The target is a DUF2190 family protein from unclassified Ignavibacteria: MSISNKTYQPVQLVTIKANEDLPAFRFVNYSGNLCQTETLALGVTEVDWKDGDYASVVTLGTIIVETDSAIDVGVPVTSSDQGKAMAASGTVPVNGVALDACSGAGFIRIKLVP

The starting design is a helical minibinder of 77 residues: SPRVRELARRVAREDFGDDPDAHAEVGRLAGLAQNPEVSDDYLEMLARRIVEGYRLVSGDPEAAFRKLMDIVREARQ

Structure prediction before any mutation:
């Protein structure tokens, strides 16, 4: 799979019922909602889903995720608002580790953490 | 696209019943098909995997495959 010249390898998919519209490349929680800031994700979406869909969520492997702040390669990543990604600091849930860097809002590859 | 989404939901219901995992896989196929960066070969491989993975639920695997590829063609018009 690729976007903006990035490729990724989804290894495991989990079905969850979407409890709201879920844009592509966002962290989704175990309730079928976009993750809130510093919350544990079930995984990341690959495509857009509508409220009520049986959504396919990538839970293992590598995936592209939308970011809203600067992240360096190798940095632990947590959820930000609206299921976007930001660098993890302190004792917050880690949803993945960055494979690309970004200077702010953008898209990076992450390795998902089970 | 609402038309592609509706077609995908119809195919899933008709050929794979009420299986939530099959619905998610058909929906994923439909969503990926709308991305022009995804190759046709990858989408065909995915459609074949869906049919093979849900063979026990599907009554007619060849018909199911053709319907999945109809979704892909609709998305890529």
């Amino acid at each position: 799979m690729s976007i903006s010249n990035k490729t990724y390898q989804p290894v495991q998919l989990v079905t969850i019922k979407a409890n709201e519209d879920l844009p592509a490349f966002r962290f989704v929680n175990y309730s079928g909602n976009l993750c809130q800031t510093e919350t544990l994700a079930l995984g990341v979406t690959e495509v857009d889903w509508k409220d009520g869909d049986y959504a396919s969520v990538v839970t293992l492997g590598t995936i592209i995720v939308e970011t809203d702040s600067a992240i360096d390669v190798g940095v632990p990543v947590t959820s930000s608002d609206q299921g976007k990604a930001m660098a993890a600091s302190g004792t917050v849930p880690v949803n993945g580790v960055a494979l690309d860097a970004c200077s702010g809002a953008g898209f990076i590859r992450i390795k998902l953490v089970p | 696209s609402p038309r592609v989404r509706e077609l995908a939901r119809r195919v899933a219901r008709e050929d794979f019943g009420d299986d939530p995992d099959a619905h998610a896989e058909v929906g994923r196929l439909a969503g990926l098909a709308q991305n022009p960066e995804v190759s046709d070969d990858y989408l065909e491989m995915l459609a074949r995997r869906i049919v093979e993975g849900y063979r026990l639920v599907s009554g007619d695997p060849e018909a199911a495959f053709r319907k999945l590829m109809d979704i892909v063609r609709e998305a890529r018009q």

The binder lays its second helix across the target's strands and an adjoining loop. Binder Arg28 forms a salt bridge with target Glu46 and rests against Leu13, Trp49 and Ser56. Binder Pro20, His23 and Ala24 gather around target Tyr54, while Arg5 and Arg9 of the first helix pair with target Asp53. All structures and binding effects here come from computation rather than experiment.

What happens if we swap binder Leu32 to Phe and Arg49 to Asp? The result is expected to be a stronger binder. Leu32 meets only target Val47, whereas Phe32 also reaches Met1, Ile3 and Glu46. Position 49 makes no lasting contact in either form, so the broad ring is the likelier contributor, though this round does not separate them. Both swaps enter the working design.

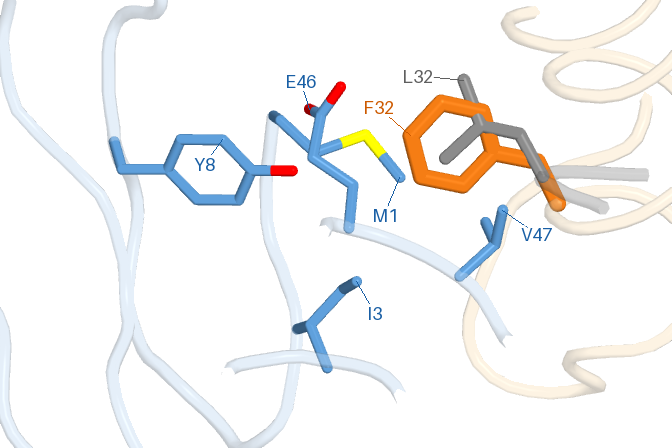
Leu32 to Phe, with the old side chain gray, the new one orange, and target residues including Met1, Ile3 and Val47 blue. The close-ups each come from a single predicted structure, whose polar contacts are dashed; a bond that most other predictions lack is treated as absent in the text.

What about Glu6 to Ala, Glu25 to Gln, Lys67 to Glu and Glu74 to Leu? Together they are predicted to strengthen binding. Glu25 only grazes target Leu13, but Gln25, whose amide can donate as well as accept, hydrogen-bonds to target Ser56. Binder Ala24 also regains a contact with target Tyr54 lost in the previous round. The other swaps lie off the interface, though they may contribute. All four are carried forward.

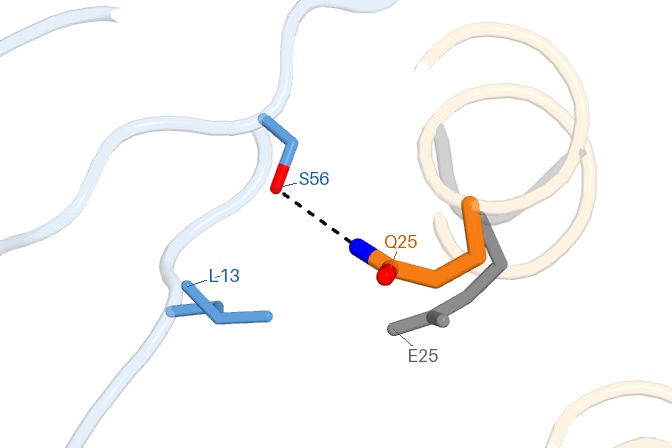
Glu25 to Gln beside target Leu13 and Ser56.

How do Arg28 to His and Val38 to Tyr fare? They are predicted to weaken binding greatly, and the binder cannot be placed reliably. Histidine is shorter than arginine and mostly neutral, so it probably cannot maintain the bridge to target Glu46. Tyrosine may also crowd target Met1 and Ile3, where the binder's loop residue Val38 sits.

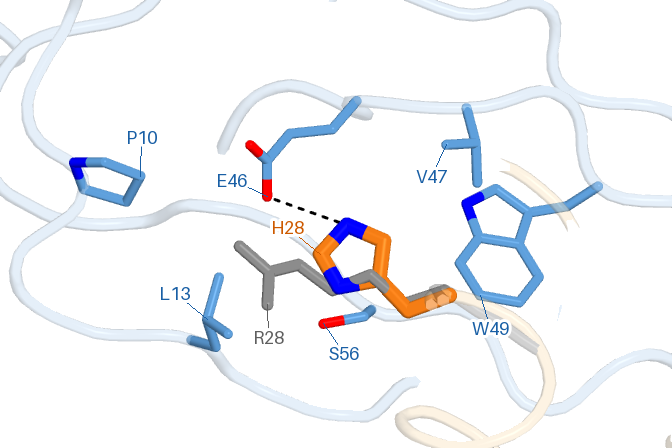
Arg28 to His among target Leu13, Glu46, Trp49 and Ser56.

And if Val38 to Tyr comes with Ala24 to Leu? This pair is predicted to destabilize the complex severely, leaving its arrangement uncertain. Binder Ala24 tucks against target Thr15, Tyr54 and Ser56, where there may be little room for more than a methyl group. Either enlargement could be responsible.

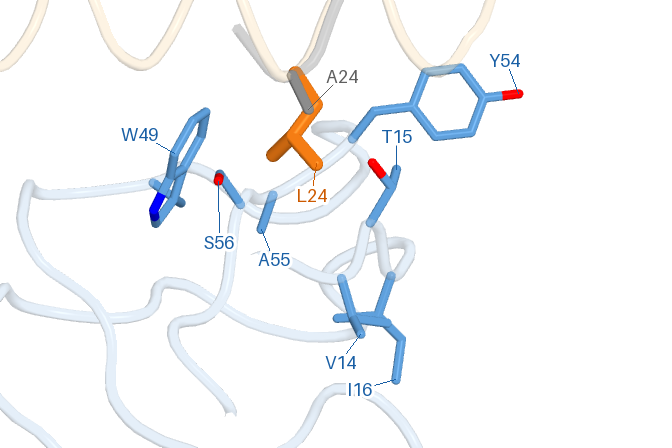
Ala24 to Leu, overlaid on the earlier pose near target Thr15, Tyr54 and Ser56.

What follows from Gly27 to Trp and Phe32 to Ser? The variant is expected to be a much weaker binder. Where glycine hardly reaches the target, Trp27 lies against target Trp49 and hydrogen-bonds to the Asp48 backbone. Ser32, however, only brushes target Glu46 and Val47, and binder Arg5, His23 and Ala24 each lose packing. The additions, including a hydrogen bond from binder Tyr42 to target Glu46, apparently cannot compensate.

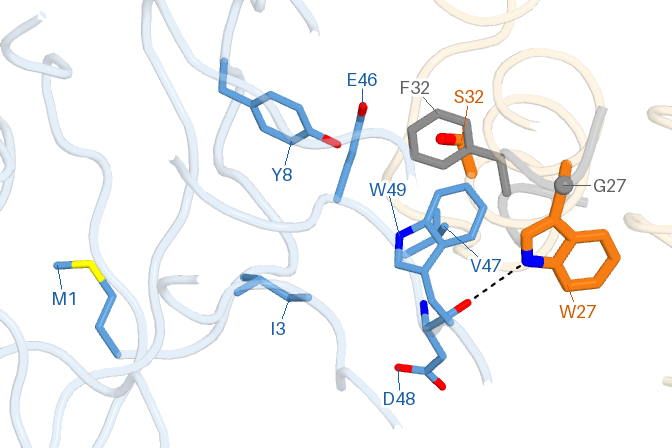
Phe32 to Ser and Gly27 to Trp, with target Ile3, Val47, Asp48 and Trp49.

What would you expect from His23 to Arg and Asn35 to Arg? They are predicted to weaken binding. Arg23 still meets target Tyr54, and Arg35 gains contact with target Phe25 and the Glu46 backbone. But binder Phe32 loses target Ile3, and binder Glu37 loses its hydrogen bonds to target Ser4, suggesting a poor trade.

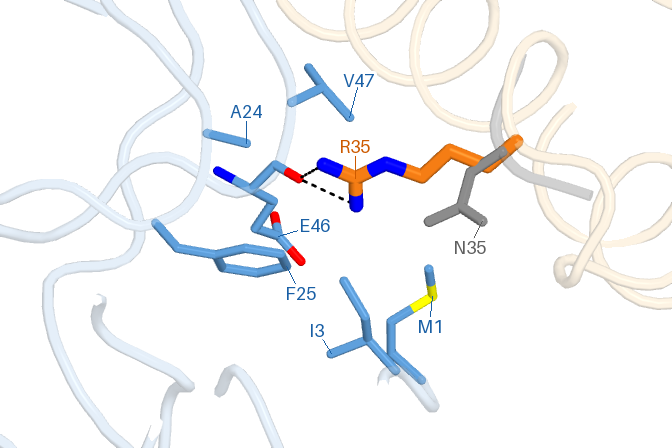
Asn35 to Arg near target Ile3, Phe25 and Glu46.

What if a round combines Arg5 to Glu, Arg28 to Tyr, Phe32 to Tyr and Glu37 to Asp? The set is predicted to destabilize the complex greatly, and no dependable pose emerges. It removes the positive partners of target Asp53 and Glu46, and Glu5 could repel the former, but the individual costs are unknown.

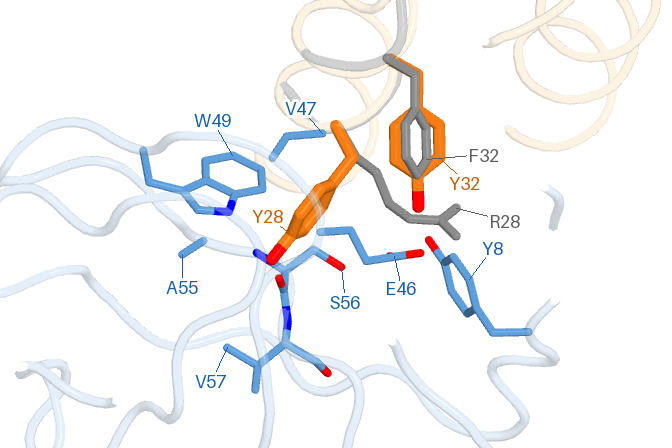
Arg28 to Tyr and Phe32 to Tyr, overlaid on the earlier pose near target Glu46, Val47 and Trp49.

Where do Pro2 to Arg, Phe32 to Leu, Val57 to Leu and Ser58 to Thr take us? This design is expected to be a weaker binder. Of these positions only 32 touches the target, and leucine there retains just Val47. Binder Glu37 also loses its hydrogen bonds to target Ser4, and Val38 leaves target Ile3, so the ring may help seat the neighboring loop.

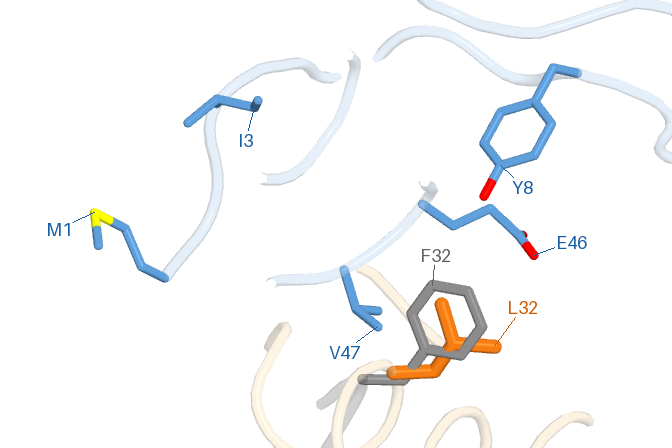
Phe32 to Leu with target Met1, Ile3, Glu46 and Val47.

How does Phe32 to Leu do alongside Gln34 to Leu, Ser58 to Thr and Glu62 to Ala? Predicted binding is about unchanged, and the working design stays. Here Leu32 reaches target Met1 as well as Val47, and binder Glu37 gives up only its side-chain bond to target Ser4. Leucine can evidently serve in some settings, though the contacts do not show how the other swaps, all off the interface, might help.

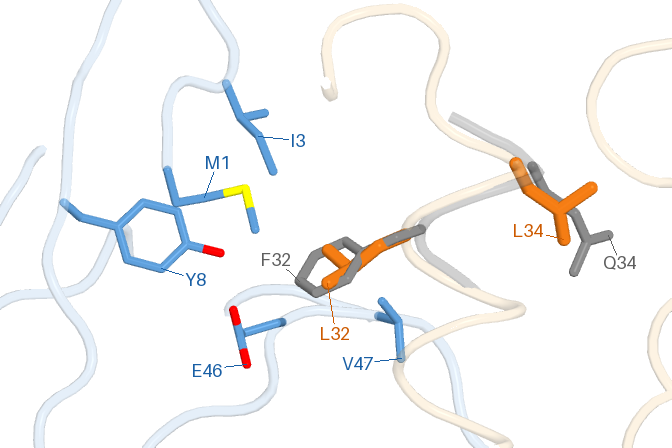
Phe32 to Leu and Gln34 to Leu, with target Met1, Ile3 and Val47.

What comes of Arg5 to Gln, Ala24 to Gln, Arg28 to Lys and Glu37 to Asn? They are predicted to weaken binding sharply, with no trustworthy placement. Lysine keeps the charge facing target Glu46 but lacks arginine's flat guanidinium group. Gln5 cannot form a salt bridge with target Asp53, and Gln24 may be too large. Any of these could matter.

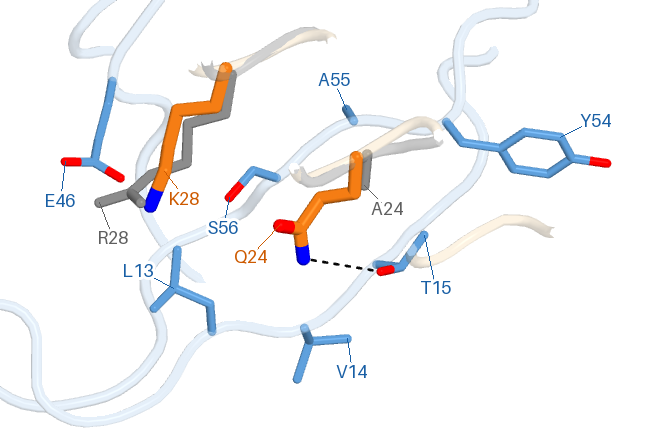
Ala24 to Gln and Arg28 to Lys near target Thr15, Glu46 and Tyr54.

How about Pro20 to Tyr with Tyr42 to Leu? The variant is expected to be a far weaker binder. Tyr20 meets target Tyr54 just as proline does, but Leu42, in the third helix, no longer reaches target Met1. Binder Phe32 and Val38 both lose target Ile3, so a loosened hydrophobic cluster is a plausible cause.

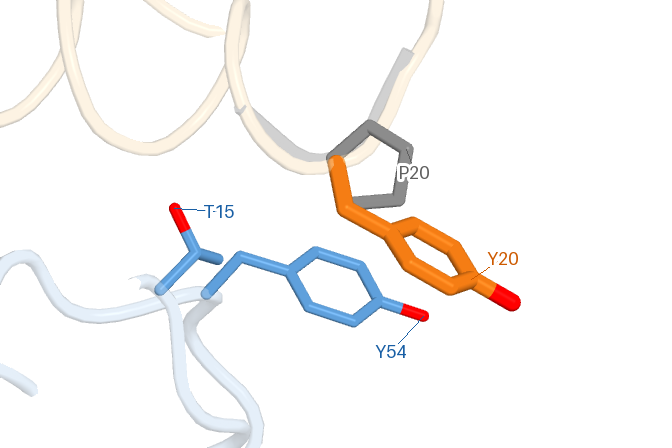
Pro20 to Tyr beside target Thr15 and Tyr54.

What do Gly27 to Arg and Arg28 to Glu do? They are predicted to destabilize the complex severely, and the binder's position becomes unclear. Glu28 would present a negative charge to target Glu46, while Arg27 adds bulk near target Val47 and Trp49. An arginine one step along the helix points elsewhere and seems to be no substitute.

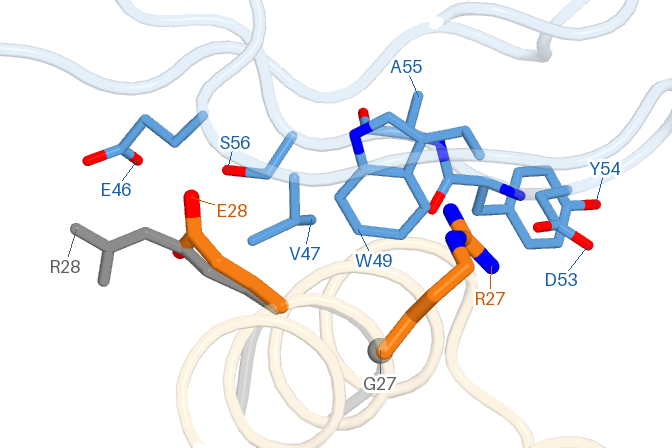
Arg28 to Glu and Gly27 to Arg, overlaid on the earlier pose near target Glu46, Val47 and Trp49.

What is the effect of Leu7 to Lys, Phe32 to Leu, Gln34 to Leu and Val57 to Leu? This round is predicted to weaken binding. Leu32 holds target Met1 and Val47 but not Ile3 or Glu46, and the other swapped residues stay off the target. Binder Glu37 picks up target Ile3 but drops a hydrogen bond to Ser4, while binder Ala24 and Val38 lose target Tyr54 and Ile3, respectively. These scattered losses may add up.

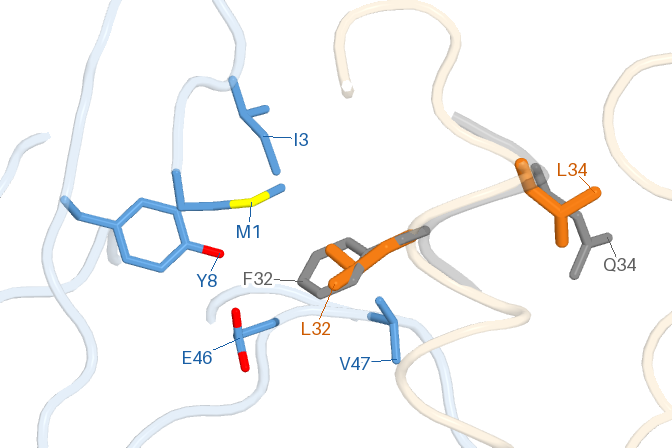
Phe32 to Leu and Gln34 to Leu, with target Met1, Glu46 and Val47.

And Arg5 to Trp together with Pro20 to Trp? The result is expected to be a much weaker binder. Arg5 lies along target Lys50 and pairs with Asp53, whereas Trp5 merely skims target Asp48 and Trp49. Trp20 finds no partner beyond target Tyr54, and binder Phe32 and Val38 slip off target Ile3. Added bulk appears not to repay these losses.

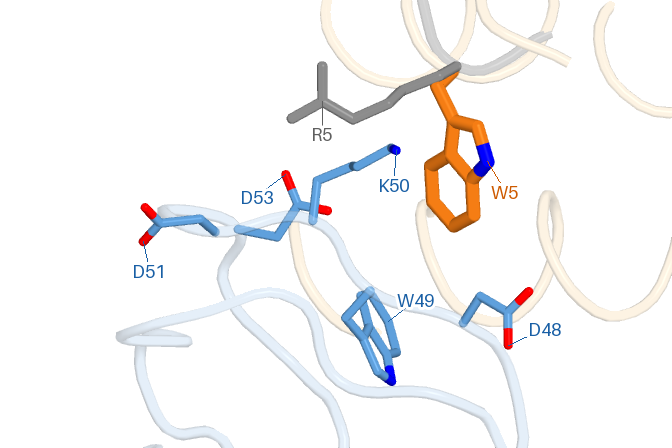
Arg5 to Trp near target Asp48, Trp49, Lys50 and Asp53.

How does the second helix take Pro20 to Ile, Asp21 to Thr, Ala24 to Thr and Gln25 to Phe? The swaps are predicted to destabilize the complex greatly, leaving the new contacts unresolved. They replace the hydrogen-bond partners of target Thr15 and Ser56, and the beta-branched isoleucine and threonines may also suit the helix poorly.

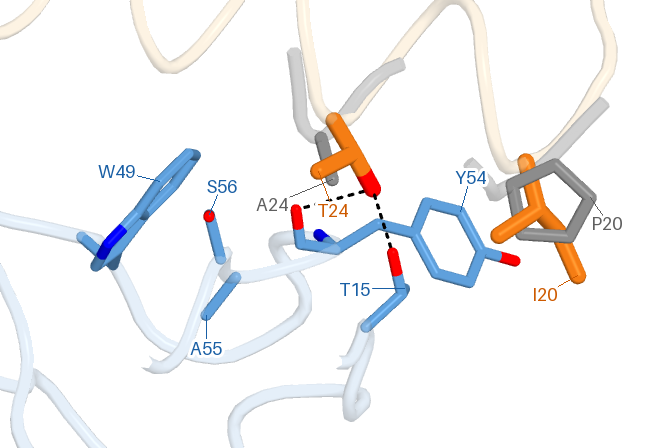
Ala24 to Thr and Pro20 to Ile near target Thr15, Tyr54 and Ser56.

What of Pro20 to Val, Asp21 to Asn, Gln25 to Tyr and Val38 to Tyr? These are predicted to weaken binding drastically, without a reliable pose. Asn21 could in principle still bond to target Thr15, but Tyr25 is unlikely to copy glutamine's geometry at target Ser56. Tyr38 may again be too bulky, although it is never tested alone.

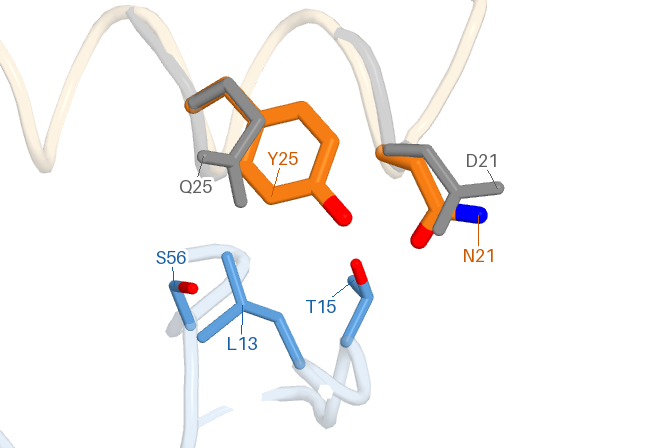
Gln25 to Tyr and Asp21 to Asn, overlaid on the earlier pose near target Leu13, Thr15 and Ser56.

What happens with Phe32 to Leu and Glu37 to Asp? The pair is predicted to destabilize the complex. Glu37 hydrogen-bonds to both the backbone and side chain of target Ser4, while aspartate, one methylene shorter, scarcely reaches it. Leu32 retains only target Met1 and Val47, and binder Val38 loses target Ile3. Reach may matter at both swapped positions.

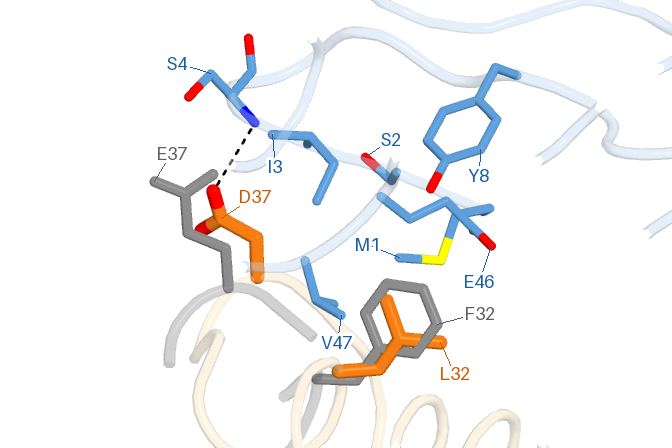
Phe32 to Leu and Glu37 to Asp, with target Met1, Ile3, Ser4 and Val47.

How do Arg5 to Tyr and Arg28 to Ile compare with the working design? This variant is expected to be a far weaker binder. Tyr5 hydrogen-bonds to the backbone of target Asp48, and Ile28 still rests on target Trp49 and Ser56. Both salt bridges are gone, however, along with packing against target Lys50 and Leu13, which probably outweighs what remains.

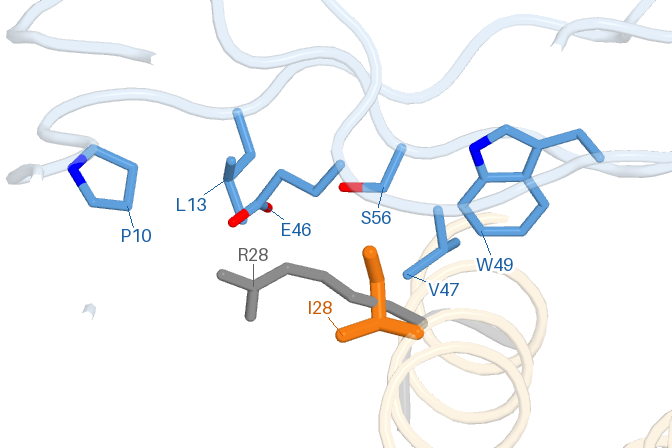
Arg28 to Ile among target Leu13, Glu46, Trp49 and Ser56.

What about Pro20 to Asn, Ala24 to Val, Arg28 to Phe and Val38 to Pro? They are predicted to weaken binding greatly, and the model cannot settle on a placement. Phe28 offers target Glu46 no charge, Val24 may crowd the target's strands, and Pro38 could reshape the binder's loop. Their effects cannot be separated.

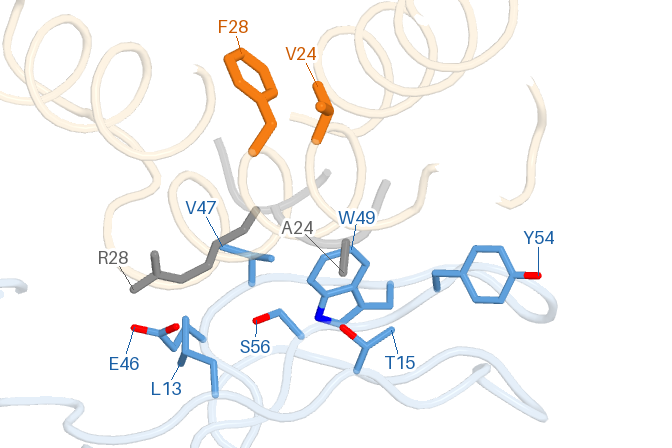
Arg28 to Phe and Ala24 to Val, overlaid on the earlier pose near target Thr15, Glu46, Trp49 and Tyr54.

The best design overall is therefore the one from the second round, which is expected to be a much stronger binder than the start. It carries Glu6 to Ala, Glu25 to Gln, Leu32 to Phe, Arg49 to Asp, Lys67 to Glu and Glu74 to Leu.

Its sequence is: SPRVRALARRVAREDFGDDPDAHAQVGRLAGFAQNPEVSDDYLEMLARDIVEGYRLVSGDPEAAFRELMDIVRLARQ

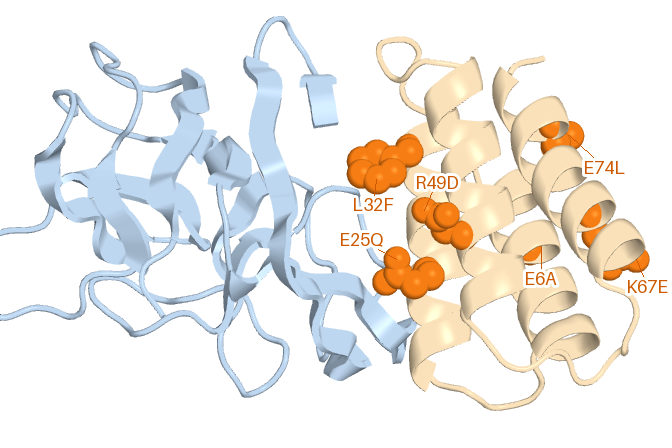
The final complex, with the target pale blue, the binder pale orange and side chains that differ from the start as orange spheres.

So what does this target want from a binder? The predictions favor arginines at binder positions 5 and 28, which combine packing with salt bridges to target Asp53 and Glu46. Along the second helix they favor Pro20 and His23 against target Tyr54, a small Ala24, and polar Asp21 and Gln25 bonding to target Thr15 and Ser56. Around target Met1, Ile3 and Val47 they favor a hydrophobic cluster of binder Phe32, Val38 and Tyr42, with leucine only sometimes adequate at 32, and a Glu37 long enough to reach target Ser4.

Because the swaps come in groups, these preferences are inferences. Still, the predictions argue against replacing either arginine, enlarging positions 20, 24 or 27, putting tyrosine at 38, or gaining a new contact at the expense of the hold on the target's N-terminal residues.